# Fitting a minibinder to a 2'-5' RNA ligase family protein

The surface covered by this binder runs from a proline-containing loop near the target's N-terminus, across a pocket lined with aromatic and aliphatic side chains, to loops bearing lysine and arginine. The target is a 2'-5' RNA ligase family protein from Actinocorallia, and the binder is a three-helix minibinder of 64 residues.

Target sequence: MADEPTPYRTGTTALIVAVPEAEPVVARWRHRYDHAAAAGARAHVTVLFPFLDANRIDATVVSELAQMFARHQKFTARFRRTARRPSILYLPAEPADRFSRLTKDVVARWPDCPPYGGKYPGTVPHLTVAIRRPDLILDQVDRGLTDHLPLTAAITSVDLVAFEGRSWHRHHSFELGRRAW

Starting binder: SSFSDLSEEEEEEIFEEYKEIQEENFGKYSFSEIREKFEEYLSANFPDLSDEDKEELIHFYMSF

In silico complex, binder last:
């Protein structure tokens, strides 16, 4: 396996929802066509990237994240179709509002961590399959995915992941709550 | 529309400059400010890139 350079810096972190149910369908495409997957990130919906640098995440931050996410109910997500932007093929995550509320709470508490550096407020929750690829590649991936949709996933936790050395690693998993009453 | 008009050498140059911007500014500036510096670099050094091409590059480097 050749060591491919990545745009990630050691100590960079993200908050994600893992979607292991998608792996059988998307893993081979993501490994080839999504640099995050090549760097060890499994299929996911990003809640917030970048989050705080790893050296700023202490027990207080971890406790705050645990309490924050416990206030959100577990839910079922669906990935029913492919969608595209120039050079990108992705699966929209439904219901979008349940994912967006996770992001909103994190940004409200850590406003110095706006999504994607502030350029894309209110991003549509999604699972990226291919990024920065020509239409010919996106067409091939699209055809390979269509018969395997829809996907259903149980959303039970948010993970804190960090880039260390050459790959992404999970450091914490924060359980979502049950209905409060 | 086309994917990108950048040569392989230009893409490598952009990658290395992004890594330098991260290293020089991490801990000193917010991620929004790092993004702004990268956008300024692209505009100054690749003025023929469309706004869409710059946005694609920024998204590629600054998304997860």
């Amino acid at each position: 396996m050749a060591d491919e350079p990545t745009p990630y810096r050691t100590g960079t972190t993200a908050l994600i929802v893992a979607v292991p149910e998608a792996e059988p369908v998307v893993a081979r495409w993501r490994h080839r066509y999504d640099h995050a997957a090549a760097a060890g990130a499994r299929a996911h919906v990003t809640v917030l990237f970048p989050f705080l640098d790893a050296n700023r995440i202490d027990a207080t931050v971890v406790s705050e994240l645990a309490q924050m996410f416990a206030r959100h109910q577990k839910f079922t997500a669906r990935f029913r179709r492919t969608a595209r932007r120039p050079s990108i093929l992705y699966l929209p995550a439904e219901p979008a509002d349940r994912f967006s509320r996770l992001t909103k709470d994190v940004v409200a508490r850590w406003p110095d961590c706006p999504p994607y550096g502030g350029k894309y407020p209110g991003t549509v929750p999604h699972l990226t399959v291919a990024i920065r690829r020509p239409d010919l590649i996106l067409d091939q991936v699209d055809r390979g995915l269509t018969d395997h949709l829809p996907l259903t996933a149980a959303i039970t936790s948010v993970d804190l992941v960090a880039f260390e050395g050459r790959s992404w690693h999970r450091h914490h998993s924060f359980e979502l709550g049950r209905r409060a009453w | 529309s086309s994917f990108s008009d950048l040569s392989e050498e230009e893409e490598e140059e952009i990658f290395e400059e992004y890594k330098e911007i991260q290293e020089e500014n991490f801990g000193k500036y917010s991620f929004s400010e790092i993004r702004e510096k990268f956008e300024e670099y692209l505009s100054a050094n690749f003025p023929d890139l469309s706004d869409e091409d710059k946005e694609e590059l920024i998204h590629f480097y600054m998304s997860f």

All structures and outcomes here come from computation, not experiment. Each variant is built on and compared with the reference, meaning the best design so far. Mutations always refer to the binder.

## 1. S4R/M62N/F64H

S4R/M62N/F64H leaves the binder's predicted hold on the target far looser. In the reference, the binder's terminal Phe64 fills the pocket, among target residues including Tyr8, Ile16, Phe49 and Trp168, while its loop residues Ser4 and Met62 only graze the surface. The variant cannot be placed reliably. Putting polar histidine in a hydrophobic pocket is a plausible cost, though not an isolated one.

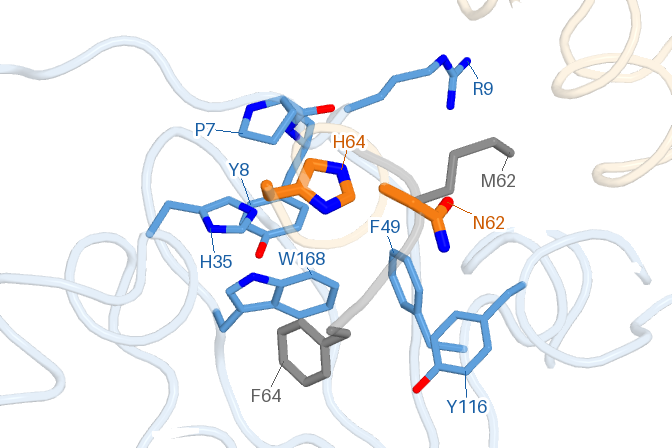
F64H and M62N laid onto the reference pose near target Tyr8, Phe49 and Trp168, with old side chains gray, new ones orange and target residues blue. These views use one predicted model apiece and draw its polar contacts as dashes; the text follows the consensus of the predictions, so the two can differ.

## 2. F31L/R35K/E55D

According to the structural model, F31L/R35K/E55D decreases binding. On the reference's second helix, Phe31 meets target Pro50 and Arg35 lies against target Lys119; on the third, Glu55 hydrogen-bonds to target Tyr120. Each replacement keeps the general chemistry but is shorter. Lost reach may matter, although the new pose is too uncertain to tell.

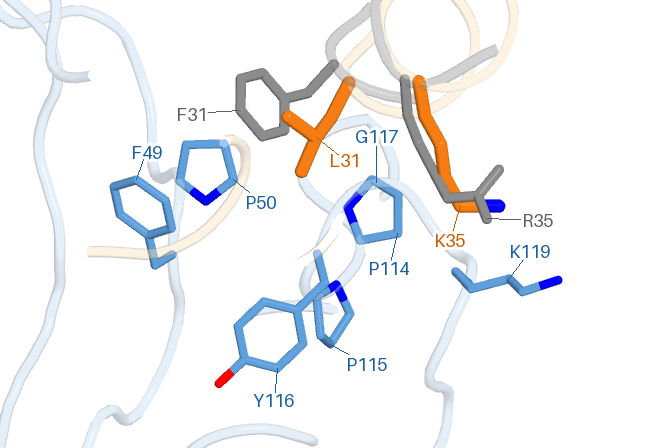
F31L and R35K superposed on the reference pose, with target Pro50, Tyr116 and Lys119.

## 3. S4D/F26L/L57F

Given S4D/F26L/L57F, the model would expect diminished binding. Binder Phe26, in a loop, rests against target Arg9 and Asp53. Binder Leu57, on the third helix, touches target Arg132, which binder Ser4 brushes. Removing one ring and adding another could spoil either fit, but no dependable structure shows this.

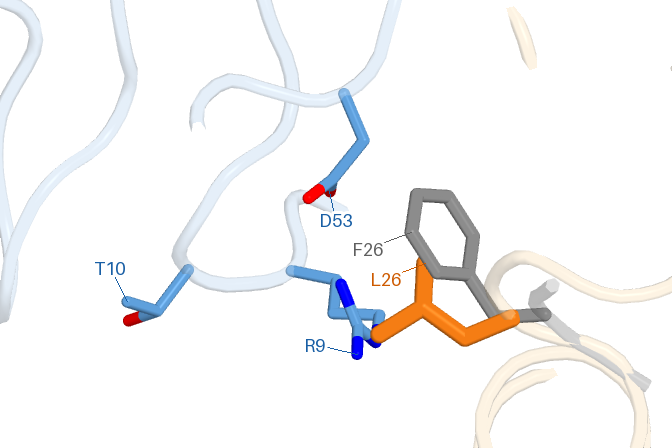
F26L laid onto the reference pose beside target Arg9, Thr10 and Asp53.

## 4. F31Y/E56I/Y61S

Under F31Y/E56I/Y61S, predicted binding is worse. All three original binder residues lean on target prolines: Phe31 on Pro50, Glu56 on Pro86 and Tyr61 on Pro7. Aromatic rings stack well against proline, so shrinking Tyr61 to serine may sacrifice useful packing. The variant's own contacts remain unresolved.

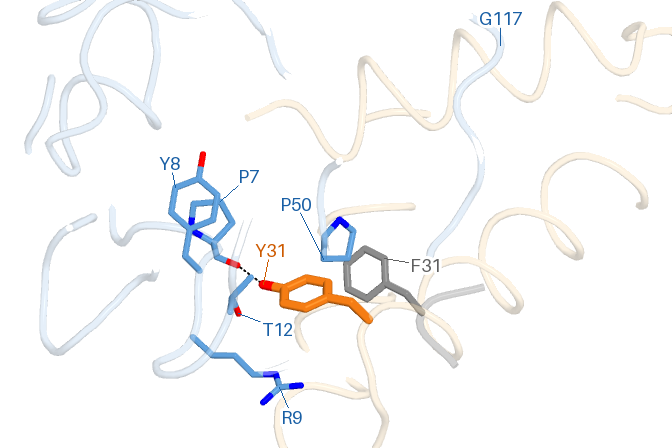
F31Y with target Pro7, Tyr8, Arg9 and Pro50.

## 5. L6I/F31L/E56N

As a variant of the reference, L6I/F31L/E56N is a weaker predicted binder, with no trustworthy pose. The binder's loop residue Leu6 only skims target Arg132, whereas the other mutations alter the contacts with target Pro50 and Pro86. F31L has now appeared in two losses, which suggests that the ring matters without proving it.

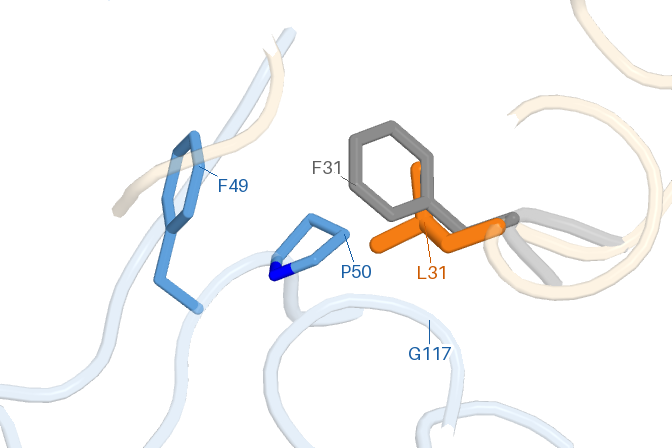
F31L overlaid on the reference pose near target Phe49, Pro50 and Gly117.

## 6. R35H

R35H leaves the modelled hold on the target looser. Binder Arg35 lies along target Lys119, and histidine offers a shorter, mostly neutral side chain in its place. The loss belongs to this mutation in this sequence background, but without a reliable placement its cause is unclear.

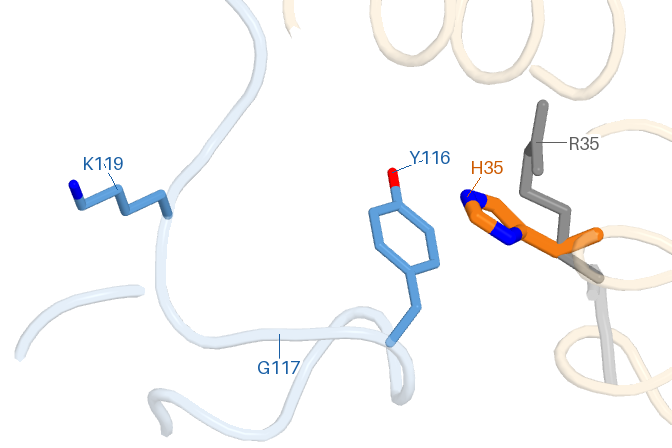
R35H beside target Tyr116, Gly117 and Lys119.

## 7. K28H

According to the structural model, K28H decreases binding. Binder Lys28 sits in the loop between the first two helices and has no lasting contact with the target, and the variant's pose is uncertain. The contacts do not explain the result. The starting design is still the reference.

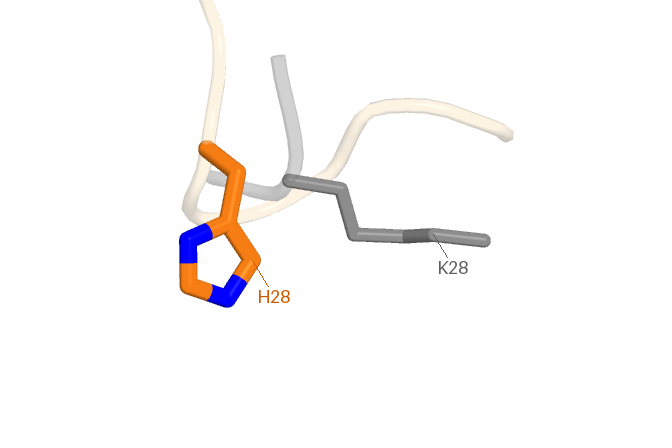
K28H laid onto the reference pose, with no target residue near enough to draw.

## 8. F15Y/F60Y/F64I

Given F15Y/F60Y/F64I, the model would expect improved binding. On the binder's first helix, Tyr15 keeps contact with target Pro5 and Thr6, gives up Pro7, and adds hydrogen bonds to the backbone of target Glu4 and Thr6. Binder Tyr60 preserves the old contacts with target His35, Ile131 and Arg132. The smaller Ile64 touches less of the pocket but still meets target Phe49 and Trp168, and its backbone hydrogen bond moves from target Thr46 to His44.

Binder Gln22 and Ser63 also gain hydrogen bonds to target Pro7 and Tyr8, respectively, while Ser63 leaves target Tyr116. Better pairing with the target's N-terminal loop may underlie the gain, though no single mutation can be credited. This variant becomes the reference.

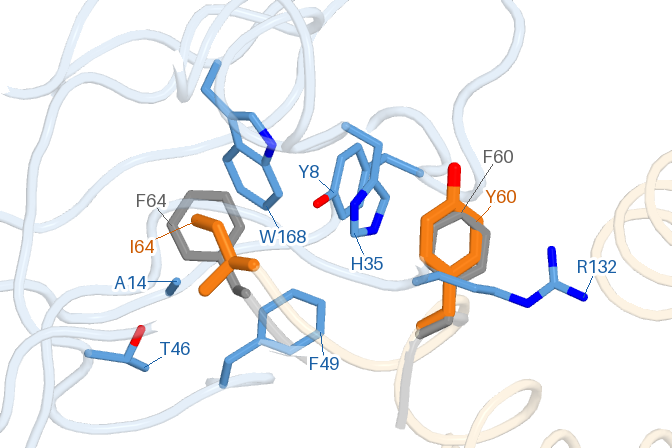
F64I and F60Y among target His35, Thr46, Phe49, Arg132 and Trp168.

## 9. F3R/R35H/E36D

Under F3R/R35H/E36D, computed binding is better. Binder Phe3 lay against target Ser87 and Arg132 through Pro134, whereas Arg3 makes no persistent contact. On the binder's second helix, His35 still touches target Lys119 but removes arginine's neighboring positive charge. Asp36 forms a salt bridge to that lysine, which Glu36 did not, and binder Ser32 adds a hydrogen bond to it. Binder Glu55 loses its own bridge to the lysine, and Ile64 leaves target Ala41.

A better charge match around Lys119 is a reasonable inference. Since R35H alone lost ground earlier, its companions or the new background evidently matter. All three mutations carry forward.

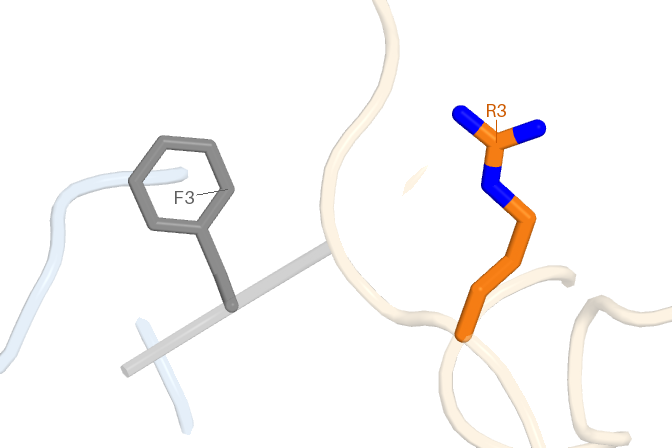
F3R with the old binder laid onto the new pose and no target residue close enough to draw.

## 10. F26I/H35E/E55D

As a variant of the reference, F26I/H35E/E55D is predicted to be a far weaker binder. It replaces the ring against target Arg9 and Asp53, the histidine against target Lys119, and a glutamate now only brushing target Tyr120. An acid near lysine looks attractive, but binder Asp36 already supplies one, and a second might crowd the site with negative charge. No reliable pose is available to check this.

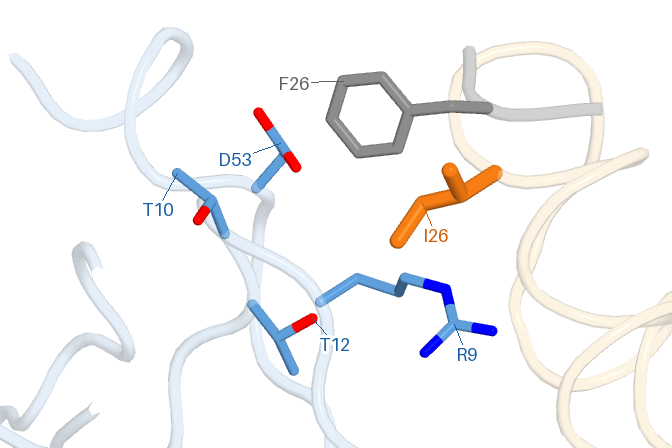
F26I near target Arg9, Thr10, Thr12 and Asp53.

## 11. L6I/E23D/L57F

L6I/E23D/L57F leaves the predicted hold much looser. On the binder's first helix, Asp23 turns a glancing contact with target Arg9 into a salt bridge. Binder Ile6 loses a faint contact with target Arg132, while Phe57 meets that arginine as leucine did. These contacts do not account for so large a loss, though both variants containing L57F have fared badly. A new salt bridge does not guarantee a better design.

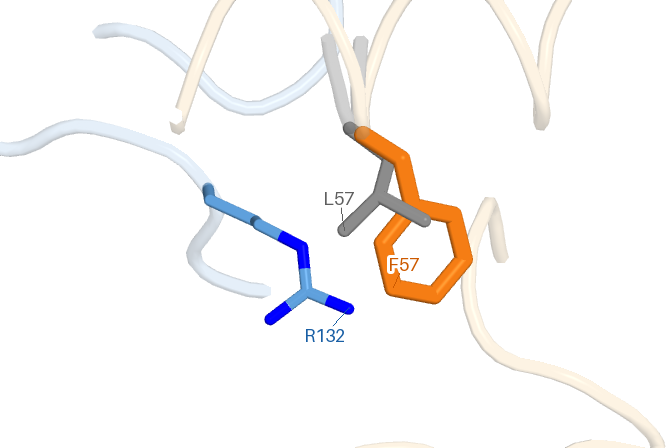
L57F beside target Arg132.

## 12. L57M/Y60R/M62Y

According to the structural model, L57M/Y60R/M62Y sharply decreases binding. Binder Met57 loses target Arg132. Arg60 keeps target Ile131 and reaches Ile88, but abandons target His35 and Arg132. Although binder Tyr62 gains packing against target Pro7, Phe49 and Pro50, the pose shifts, breaking binder Glu11's salt bridge to Arg132 and Tyr15's hydrogen bond to target Thr6. Replacing a ring with a positive charge next to a target arginine may contribute.

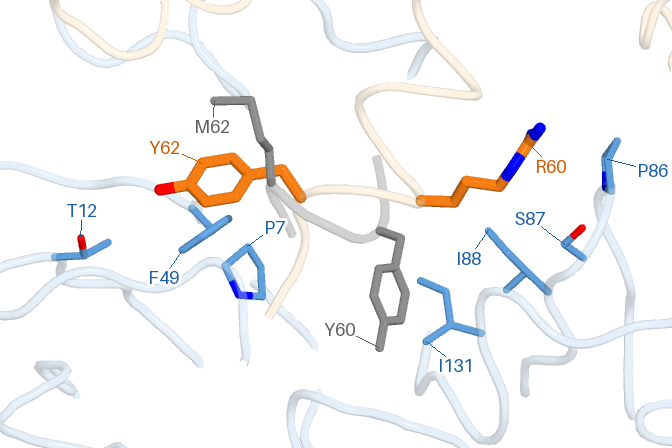
Y60R and M62Y with target Pro7, Phe49, Ile88 and Ile131.

## 13. K19R/E23K/Y61K

Given K19R/E23K/Y61K, the model would expect greatly diminished binding. In the reference, binder Lys19 hydrogen-bonds to the backbone of target Thr6 and Tyr8, Glu23 sits near target Arg9, and Tyr61 covers target Pro7. The new arrangement is uncertain, but repulsion from Arg9 and the loss of a ring could both disturb the grip on this loop.

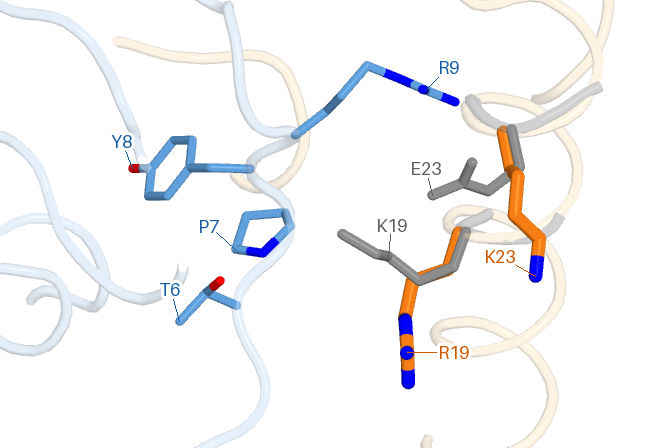
K19R and E23K superposed on the reference pose along target Thr6, Pro7, Tyr8 and Arg9.

## 14. K28H

Under K28H, predicted binding is better this time. Neither lysine nor histidine engages the target steadily from this loop position, and nearby binder Phe26 loses its contacts with target Arg9 and Asp53, so the contacts leave the gain unexplained. Comparison with variant 7 shows that one mutation can have opposite computed effects in different backgrounds. His28 joins the reference.

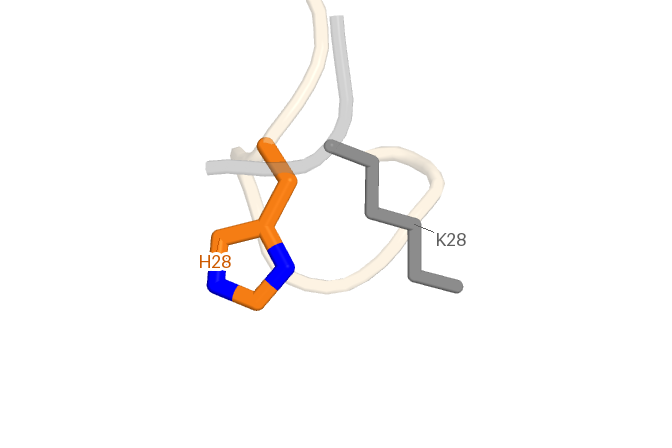
K28H, with no target residue within drawing distance.

## 15. H59F/Y60W/I64P

As a variant of the reference, H59F/Y60W/I64P is a much weaker predicted binder. Binder Phe59 adds target Tyr116 and Thr123 to the existing Tyr120 contact. The bulkier Trp60 leaves target His35 and Arg132 for a patch including Ile88, Tyr90 and His126. Pro64 still meets target Phe49 and Trp168 but loses Thr46 and the hydrogen bond to His44. The binder shifts, losing the same Glu11 and Tyr15 interactions as in variant 12. The added packing apparently cannot repay those losses.

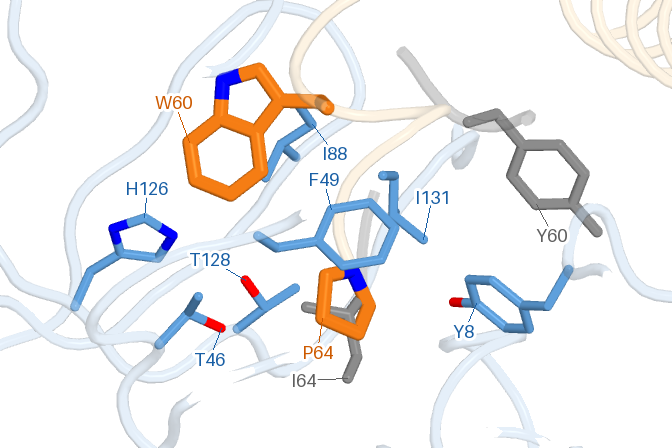
I64P and Y60W among target Tyr8, Thr46, Phe49, Ile88 and Ile131.

## 16. F31Y/I58V/H59Y

F31Y/I58V/H59Y leaves the modelled hold far looser. In the reference, binder Phe31 nestles among target Phe49, Pro50, Tyr116 and Gly117; Tyr31 retains only Pro50. On the third helix, Val58 remains marginal to target Tyr120, while Tyr59 gains a backbone hydrogen bond to it and reaches target Ile88 and Ile131. Binder Lys19 and Ser32 lose hydrogen bonds to target Thr6 and Lys119, respectively. A hydroxyl may fit poorly at position 31, though its effect is not isolated.

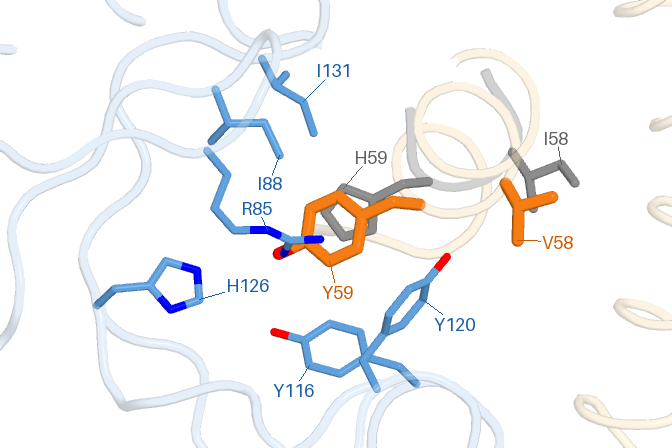
H59Y and I58V near target Ile88, Tyr116, Tyr120 and Ile131.

## The resulting design

The best design is variant 14, which carries F3R/F15Y/K28H/R35H/E36D/F60Y/F64I. It is predicted to bind far better than the start, and its interface is modelled with confidence.

Final binder: SSRSDLSEEEEEEIYEEYKEIQEENFGHYSFSEIHDKFEEYLSANFPDLSDEDKEELIHYYMSI

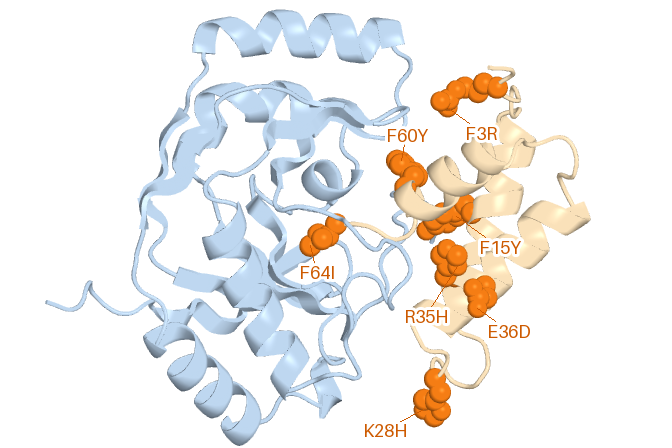
The whole final complex, with the target pale blue, the binder pale orange and side chains that differ from the start as orange spheres.

## What this target wants from a binder

Along the target's N-terminal loop, the predictions favor rings and hydrogen-bond donors: binder Tyr15, Tyr18 and Tyr61 cover the prolines, while Tyr15, Lys19 and Gln22 bond to the backbone. In the pocket, they favor a hydrophobic residue such as binder Ile64 against target Phe49 and Trp168, with binder Phe31 covering the neighboring Pro50.

The target's basic residues are best matched, in these models, by an acid with packing around it. Target Arg132 takes binder Glu11 together with Leu57 and Tyr60, and target Lys119 takes binder Asp36 together with Ser32 and His35.

The predictions disfavor variants that replace binder Phe31 or Leu57, strip the ring from position 61, put arginine or tryptophan at 60, or put histidine or proline at 64. These warnings all come from combined mutations, so they are leads to test singly, and in the sequence where they will be used.